# Designing a minibinder for a MerR-type helix-turn-helix protein

The target is an HTH merR-type domain-containing protein from Chloroflexota, possibly a single domain of it: MPIRINGSIYYRTAEAARIAGVSRSTLLRWVEKGIIEDTPRRDRRGWRLFTEEAVKEIKREASTVEESEQCGRVSGRQ

The starting binder has 71 residues: SMSIEDKILEILDFLDYNGQYAASNIVEKLFKEAKKKGILNERFFKRLFSEVKKYAEKNGLDVEFLEELLQ

Computed backbone of the complex, before any changes:
Amino acid sequence: MPIRINGSIYYRTAEAARIAGVSRSTLLRWVEKGIIEDTPRRDRRGWRLFTEEAVKEIKREASTVEESEQCGRVSGRQ
Amino acid sequence: SMSIEDKILEILDFLDYNGQYAASNIVEKLFKEAKKKGILNERFFKRLFSEVKKYAEKNGLDVEFLEELLQ
């Protein structure tokens, strides 16, 4: 369920991943590796809150990864 | 007050924060299946919470946070 703060909508990690079409583990790994910018917004316990724009960025990265895996998987390259 | 879904999402964040990724993946799988089957209710949550609490105690994690989710 999205979280509203001051009229802005945020998503917890699992919801952001679901909407973006990736696993929660994949999203966490991408954030840890700097592929997806770690969000500065956190709730009072320190849990990450992702913006709608962050979700769009995650969707874009997911599409990029799928294209790379498709090209490299079947041929046995790399 | 928090919904059952929100409480489970908090549990996922807690386990991830503490580096318990195998456990958080299992919890997420059970959550998604319960939601899909329409059994995401108090009985399901109490059973899940009991297992997460046992896991947290065994691994020296912050049980006080977990108990706050019940209240």
């Amino acid at each position: 369920m999205p979280i509203r703060i001051n009229g802005s909508i945020y998503y917890r990690t699992a919801e952001a991943a679901r909407i973006a079409g990736v696993s929660r583990s994949t999203l966490l790994r991408w954030v840890e590796k700097g592929i997806i910018e770690d969000t500065p917004r956190r709730d009072r316990r320190g849990w990450r809150l992702f913006t709608e724009e962050a979700v769009k960025e995650i969707k874009r990265e997911a599409s990029t990864v799928e294209e790379s895996e498709q090209c490299g998987r079947v041929s046995g390259r790399q | 007050s928090m919904s059952i879904e929100d409480k489970i999402l908090e549990i996922l964040d807690f386990l991830d924060y503490n580096g318990q990724y195998a456990a958080s993946n299992i919890v997420e799988k059970l959550f998604k299946e319960a939601k899909k089957k329409g059994i995401l209710n108090e009985r399901f949550f109490k059973r899940l919470f009991s297992e997460v609490k046992k896991y947290a105690e065994k691994n020296g994690l912050d049980v006080e946070f977990l108990e706050e989710l019940l209240q």

The site on the target includes the helical residues Thr13, Ala14, Glu15, Arg18, Arg24, Ser25 and Leu28, along with Met1, Arg12, Ser23, Arg44, Arg45, Gly46 and Trp47 in loops. Every structure and binding outcome described here is computed, not measured. Each design changes the best binder so far, the incumbent, and is compared with it. The first incumbent is the starting binder, which has no reliably predicted position on the target.

## Asp13→His and Tyr17→His

What happens if two residues in the binder's first helix, Asp13 and Tyr17, become histidines? Neither has any dependable contact to give up. The design is a poorer predicted binder than the start. It still finds no definite pose, so contacts cannot explain the decline.

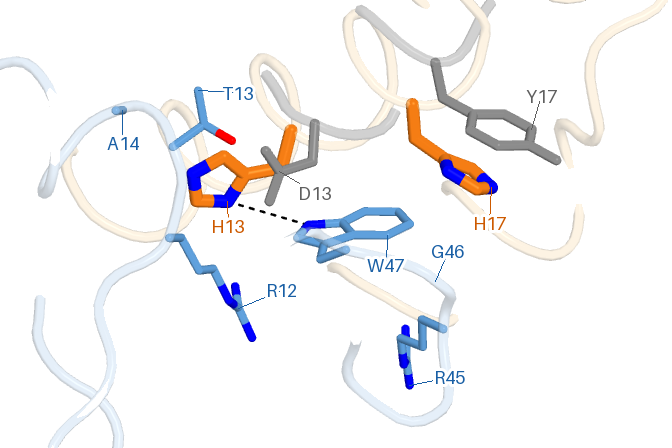
Asp13→His and Tyr17→His near target Arg12, Ala14, Arg45 and Trp47, with old side chains gray, new ones orange and target residues blue. Here and below, any dashes link polar atoms that lie close in one sampled model; the description keeps to bonds found in a majority of the models.

## Asp13→Trp and Asp16→Phe

How do aromatic rings fare in place of the binder's Asp13 and Asp16, whose partners are likewise unknown? The calculation disfavors the pair, and the start remains the incumbent. Placement is still uncertain. Removing two acids may be a poor match for an arginine-rich site.

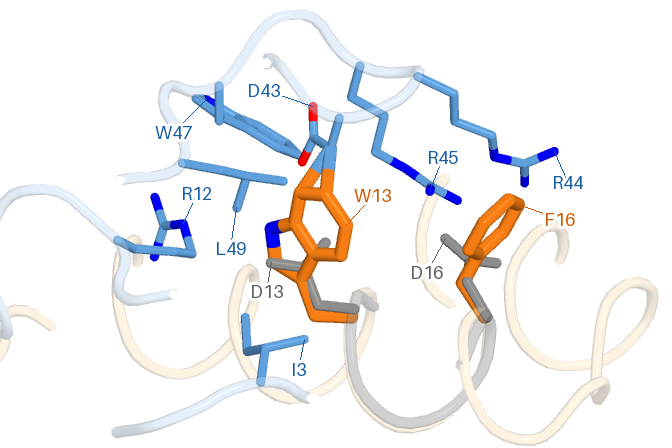
Asp13→Trp and Asp16→Phe near target Arg12, Arg44, Arg45 and Trp47, with the old binder laid onto the new pose.

## Leu12→Gln, Asp13→Asn and Phe65→Val

What about two amides in the first helix and a smaller hydrophobic residue in the fourth, again at positions without established contacts? This design scores above the start and becomes the incumbent.

A definite pose now emerges. Binder Gln12 lies against target Arg24, and binder Val65 against target Arg45. Binder Asn13 nestles among the target's Arg12, Ala14 and Trp47, hydrogen bonding to its Glu15 and to the backbone of its Thr13 and Ala14. Since the changes arrive together, none can claim the credit.

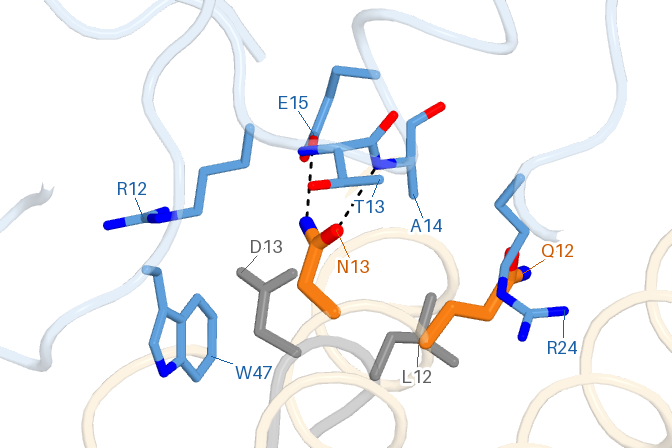
Asp13→Asn and Leu12→Gln beside target Arg12, Thr13, Ala14, Glu15, Arg24 and Trp47.

## Phe14→Gln, Tyr17→Asp and Leu69→Lys

Binder Phe14, Tyr17 and Leu69 all rest on target Trp47. Tyr17 also hydrogen bonds to the backbone of target Arg45, a residue that Leu69 touches too. Can polar side chains take over? The changes are predicted to weaken binding and are dropped. The pose becomes uncertain, plausibly because the indole ring loses its nonpolar cover.

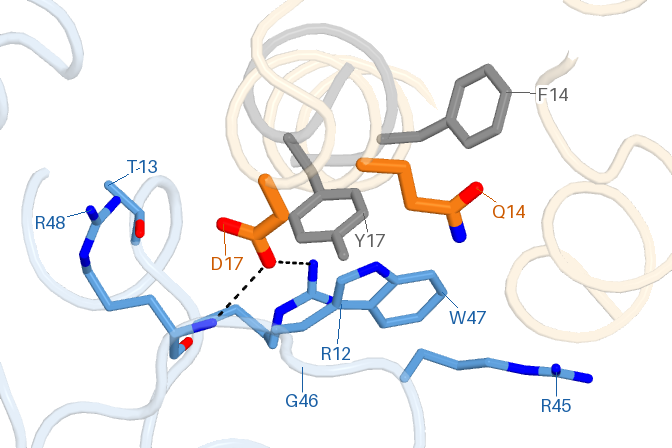
Tyr17→Asp and Phe14→Gln near target Arg45, Gly46 and Trp47.

## Glu28→Asp

In the binder's second helix, Glu28 lies against target Ser23 and Arg24, forming both a salt bridge and a backbone hydrogen bond with the arginine. Does an acid one carbon shorter serve as well? It scores far below the incumbent, and no reliable pose survives. In this setting, the binder may need glutamate's reach to hold the arginine.

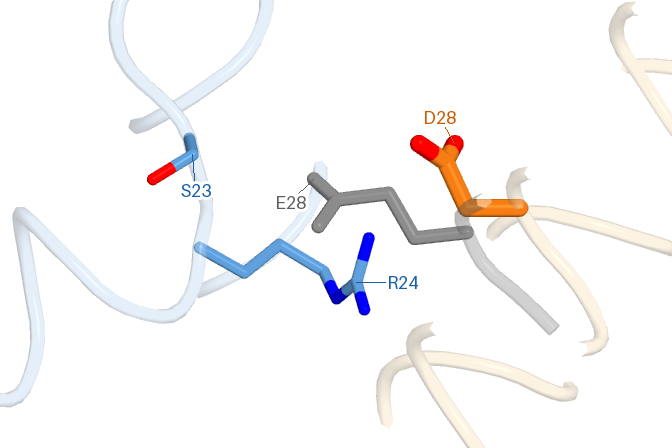
Glu28→Asp beside target Ser23 and Arg24.

## Ser24→Ala

The binder's Ser24, also in the second helix, hydrogen bonds to the target's Arg24. What does removing its hydroxyl do? The change is predicted to be helpful and is carried forward. Alanine only grazes the arginine, and binder Tyr21 loses contact with target Leu28, so the contacts do not explain the gain. Alanine's strong preference for helices may contribute.

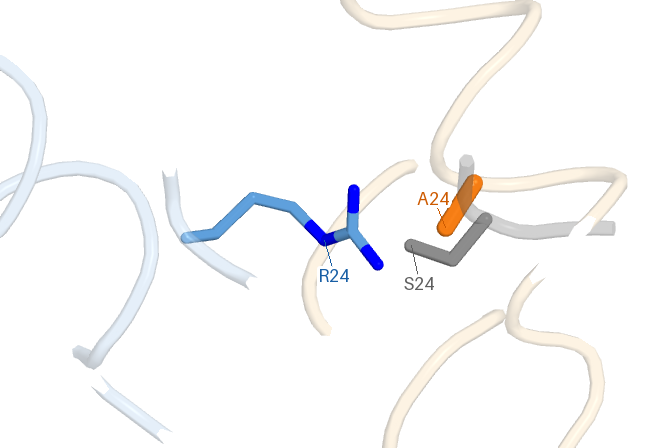
Ser24→Ala in the binder, next to the target's Arg24.

## Leu69→Val

What if Leu69, which sits in the binder's fourth helix against target Arg45 and Trp47, shrinks but stays nonpolar? The result is a better predicted binder and the new incumbent. Valine keeps both partners, while binder Val65 parts from target Arg45. The smaller side chain may fit more comfortably, though no added contact accounts for the improvement.

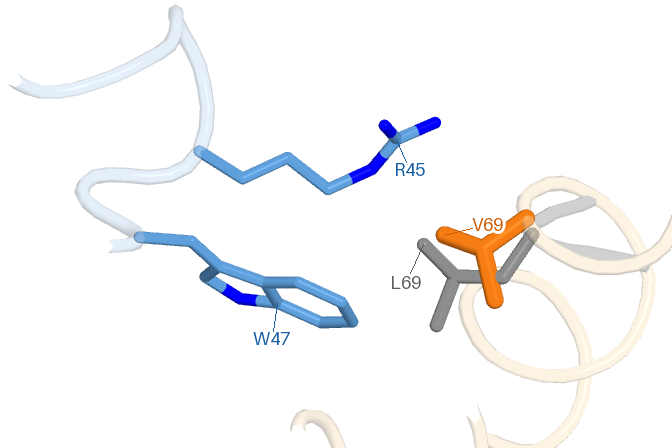
Leu69→Val beside target Arg45 and Trp47.

## Glu28→Gln

Binder Glu28 still touches target Ser23 and pairs with target Arg24. How does a neutral side chain of the same length compare? The calculation strongly disfavors it. Glutamine hydrogen bonds to the arginine but loses the salt bridge and the packing. Meanwhile, binder Asn13 gains contact with target Arg12 and loses its bond to the backbone of target Thr13. Length without charge seems insufficient here.

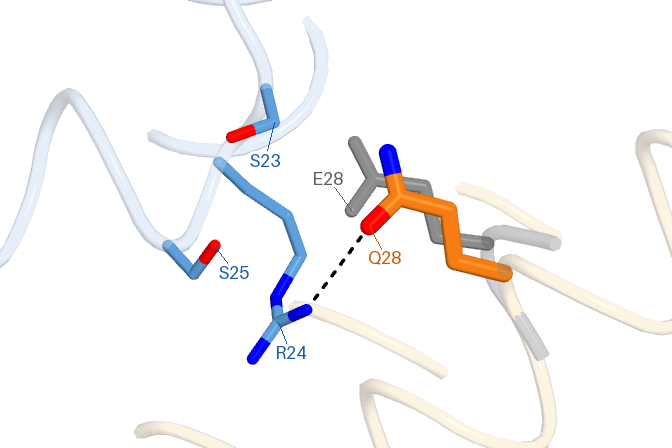
Glu28→Gln near target Ser23, Arg24 and Ser25.

## Gln12→Phe and Glu28→Gln

Binder Gln12 rests on target Ala14 and Arg24, the same arginine that binder Glu28 engages. What if the first becomes aromatic while the second becomes neutral? Predicted binding weakens greatly, and the binder no longer settles in one place. Glu28→Gln is already costly alone, so this says little about phenylalanine.

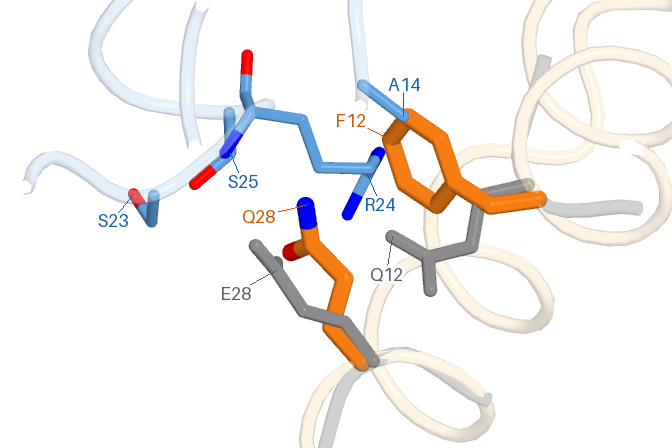
Glu28→Gln and Gln12→Phe near target Ala14, Ser23 and Arg24, with the variant laid onto the earlier design's pose.

## Asp16→Glu, Glu28→Asp and Phe31→Met

Binder Asp16 touches target Leu28 and shares target Arg24 with binder Glu28, each acid making a salt bridge. Binder Phe31 has no consistent partner. Can the acids trade lengths while the ring becomes methionine? This design scores far below the incumbent.

Binder Glu16 still touches target Leu28 but now pairs with target Arg48, and binder Asp28 merely brushes target Ser23. Met31 finds no steady partner either. Binder Gln12 swaps packing on target Arg24 for a hydrogen bond, and binder Asp6 releases target Met1. Losing both salt bridges to Arg24 is a likely cause.

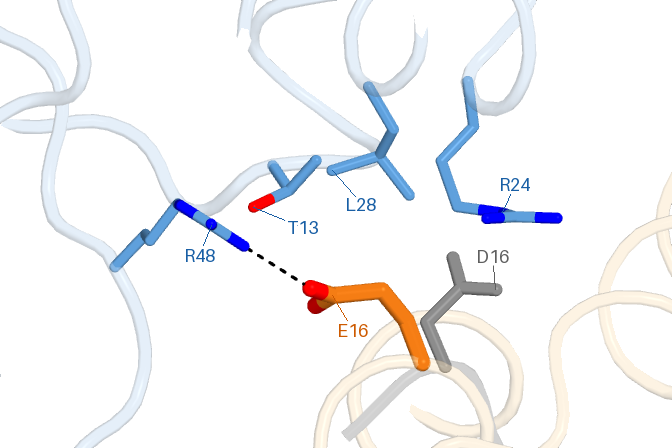
Asp16→Glu among target Thr13, Arg24, Leu28 and Arg48.

## Leu9→Ile and Glu28→Trp

Binder Leu9, in the first helix, lies across target Ala14, Glu15 and Arg18. What follows if it becomes isoleucine while tryptophan replaces Glu28, the acid facing target Ser23 and Arg24? The pair is predicted to be very harmful, leaving no trustworthy pose. Losing the acid could be enough to explain this, so isoleucine's own effect is unknown.

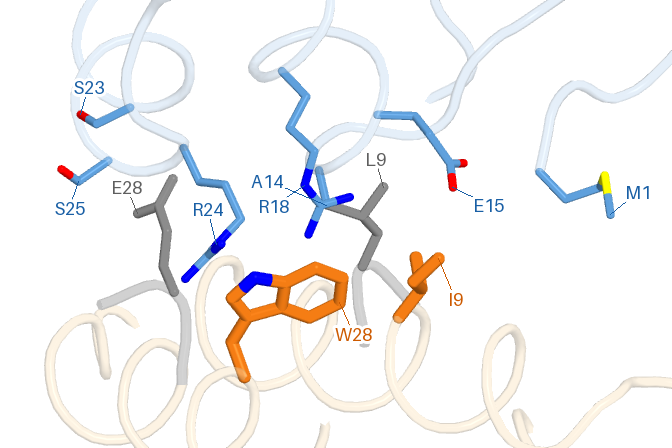
Leu9→Ile and Glu28→Trp near target Ala14, Glu15, Arg18, Ser23 and Arg24.

## Asp16→Arg

Binder Asp16 packs against target Arg24 and Leu28 and balances the arginine's charge. What does reversing its charge do? The design is a much poorer predicted binder, with no settled placement. A long, positive side chain probably repels the arginine that aspartate attracts.

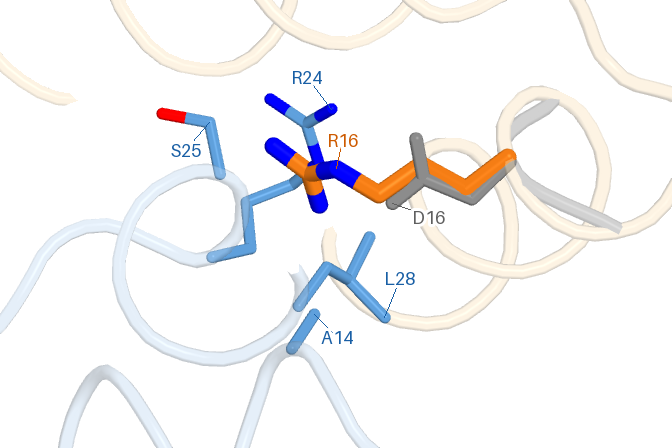
Asp16→Arg near target Arg24, Ser25 and Leu28, with the variant laid onto the earlier design's pose.

## Lys32→Val

Does it matter if Lys32, which sits in the binder's second helix and just skims target Ser23, becomes valine? The change is predicted to be harmless but no real help, so the incumbent stays. Valine makes no lasting contact, suggesting that this position contributes little to the interface.

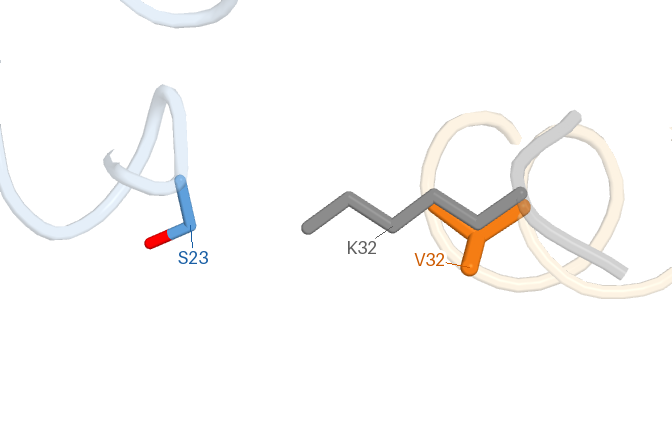
Lys32→Val near target Ser23.

## Asn13→Asp and Val63→Ile

Binder Asn13 hydrogen bonds to the backbone of target Thr13 and Ala14 and packs against Ala14 and Trp47. Val63, in the binder's fourth helix, has no regular target contact. How does restoring the original aspartate fare alongside a larger residue at 63? The combination is heavily disfavored by the calculation.

Binder Asp13 keeps the packing and the bond to target Ala14 but loses the one to Thr13, while Ile63 stays clear of the interface. That lost bond or a disturbance within the binder could be responsible, and this design cannot separate them.

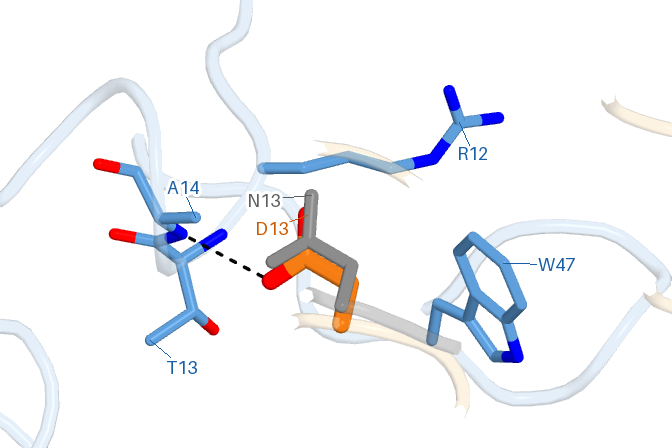
Asn13→Asp among target Arg12, Thr13, Ala14 and Trp47.

## Asn25→Asp and Lys35→Glu

In the binder's second helix, Asn25 hydrogen bonds to target Arg24, and Lys35 sits near the similarly charged target Arg18. What do acids do at both positions? They are predicted to strengthen binding, and both enter the incumbent.

Binder Asp25 forms a salt bridge with target Arg24, and binder Glu35 forms one with target Arg18, turning repulsion into attraction. Binder Asn13 also picks up contact with target Arg12. Better charge matching is the probable reason, although each acid's share is unknown.

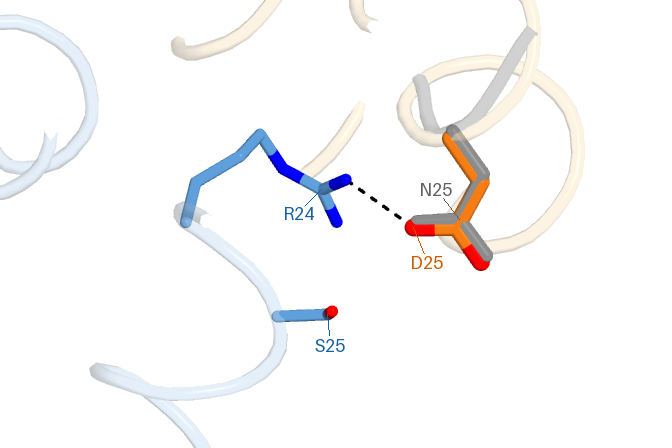
Asn25→Asp beside target Arg24 and Ser25.

## Asp16→Ile

Binder Asp16 meets both a charged partner, target Arg24, and a nonpolar one, target Leu28. Can a hydrophobic residue serve here? Isoleucine scores far below the incumbent.

It packs on target Thr13 and Arg24 but cannot form a salt bridge. Binder Gln12 loses target Ala14 and Arg24, and binder Ala24 also leaves that arginine, although binder Tyr21 gains a backbone hydrogen bond to it. Together with the glutamate and arginine designs, this suggests that position 16 needs a short acid.

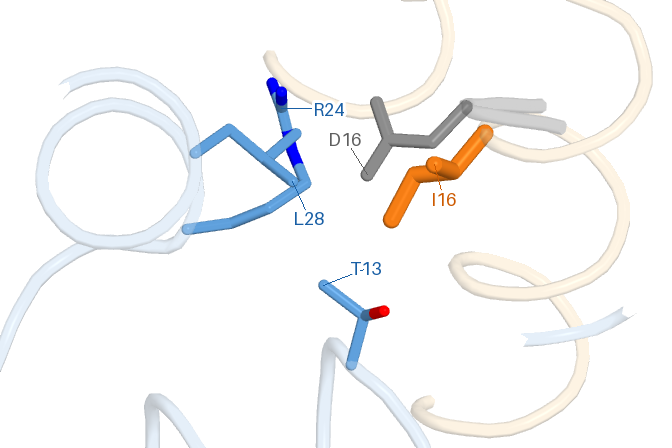
Asp16→Ile near target Thr13, Arg24 and Leu28.

## Asn13→Asp

Binder Asn13 now touches target Arg12, Ala14 and Trp47, with hydrogen bonds to the backbone of target Thr13 and Ala14. What does aspartate do on its own? It scores about level with the incumbent and is not adopted.

Contacts with target Ala14 and Trp47 persist, while those with Arg12 and Thr13 go, apparently at little cost. This casts suspicion on Val63→Ile in the earlier pair, though the binder has since acquired Asp25 and Glu35.

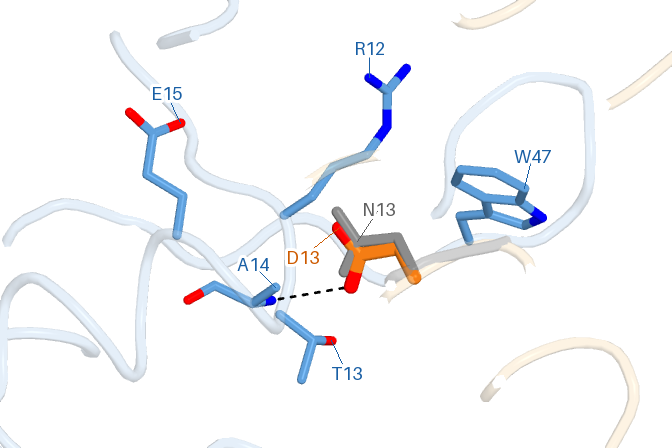
Asn13→Asp among target Arg12, Thr13, Ala14, Glu15 and Trp47.

## Glu10→Met, Asn13→Asp and Glu28→Asp

Binder Glu10, in the first helix, forms a salt bridge with target Arg12 but also lies near the negative target Glu15. Binder Asn13 holds the target's Thr13 and Ala14 backbone, and binder Glu28 grips target Ser23 and Arg24. What happens when all three change? The calculation favors this design, which becomes the incumbent.

Binder Met10 packs against target Arg12 and Trp47, giving up the salt bridge but escaping the repulsion. Binder Asp13 keeps target Ala14 and Trp47, binder Asp28 only brushes target Ser23 and Arg24, and binder Gln12 leaves target Ala14.

Methionine is a plausible source of the gain, but it is never tried alone. Why is Asp28 acceptable now, after such a large predicted cost earlier? Perhaps binder Asp25, absent then, supplies the charge that target Arg24 needs.

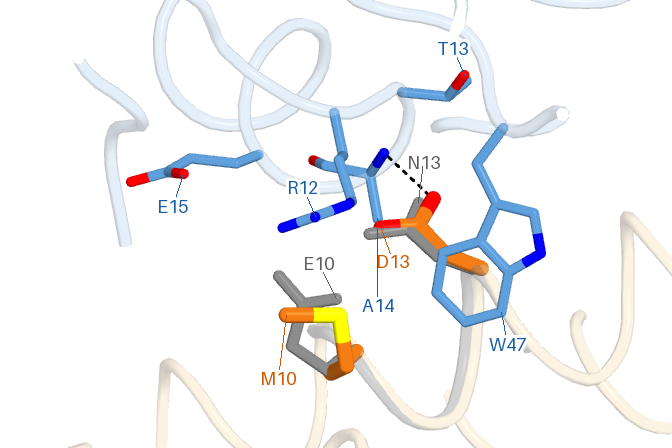
Asn13→Asp and Glu10→Met near target Arg12, Ala14, Glu15 and Trp47.

## What the target wants from a binder

That last design is the best overall, a far better predicted binder than the start, with a confidently modelled interface: SMSIEDKILMIQDFLDYNGQYAAADIVDKLFKEAEKKGILNERFFKRLFSEVKKYAEKNGLDVEVLEEVLQ

It carries Glu10→Met, Leu12→Gln, Ser24→Ala, Asn25→Asp, Glu28→Asp, Lys35→Glu, Phe65→Val and Leu69→Val, with position 13 back at aspartate.

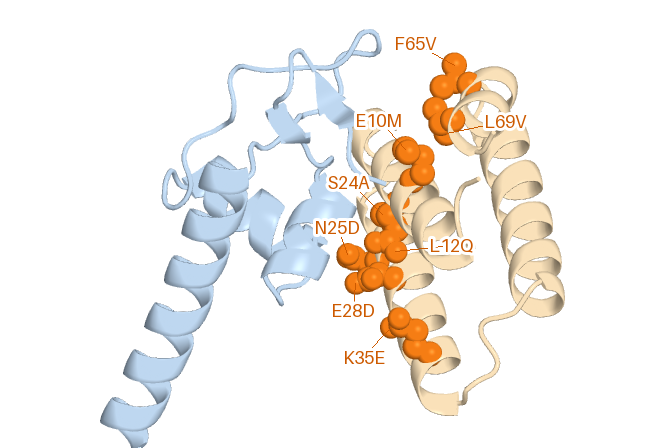
The final complex, with the target pale blue, the binder pale orange and side chains that differ from the start as orange spheres.

The predictions favor acids facing the target's arginines. Target Arg24 pairs with binder Asp16 and Asp25, with binder Gln12 and Ala24 alongside. Target Arg18 pairs with binder Glu35, and target Arg44 and Arg45 with binder Glu68, a position never varied.

They also favor nonpolar cover for target Trp47, supplied by binder Met10, Phe14, Tyr17 and Val69. Binder position 13 suits a small polar residue, asparagine or aspartate, that can hydrogen bond to the backbone of target Ala14. Binder Leu9 and Phe31 add packing against target Arg18, though neither is tested alone.

The calculations argue against replacing binder Asp16, making the residues around target Trp47 polar all at once, or setting positive charge opposite the arginines. At binder position 28 they favor keeping an acid, with glutamate the safer choice unless another acid, such as Asp25, joins Asp16 in holding target Arg24.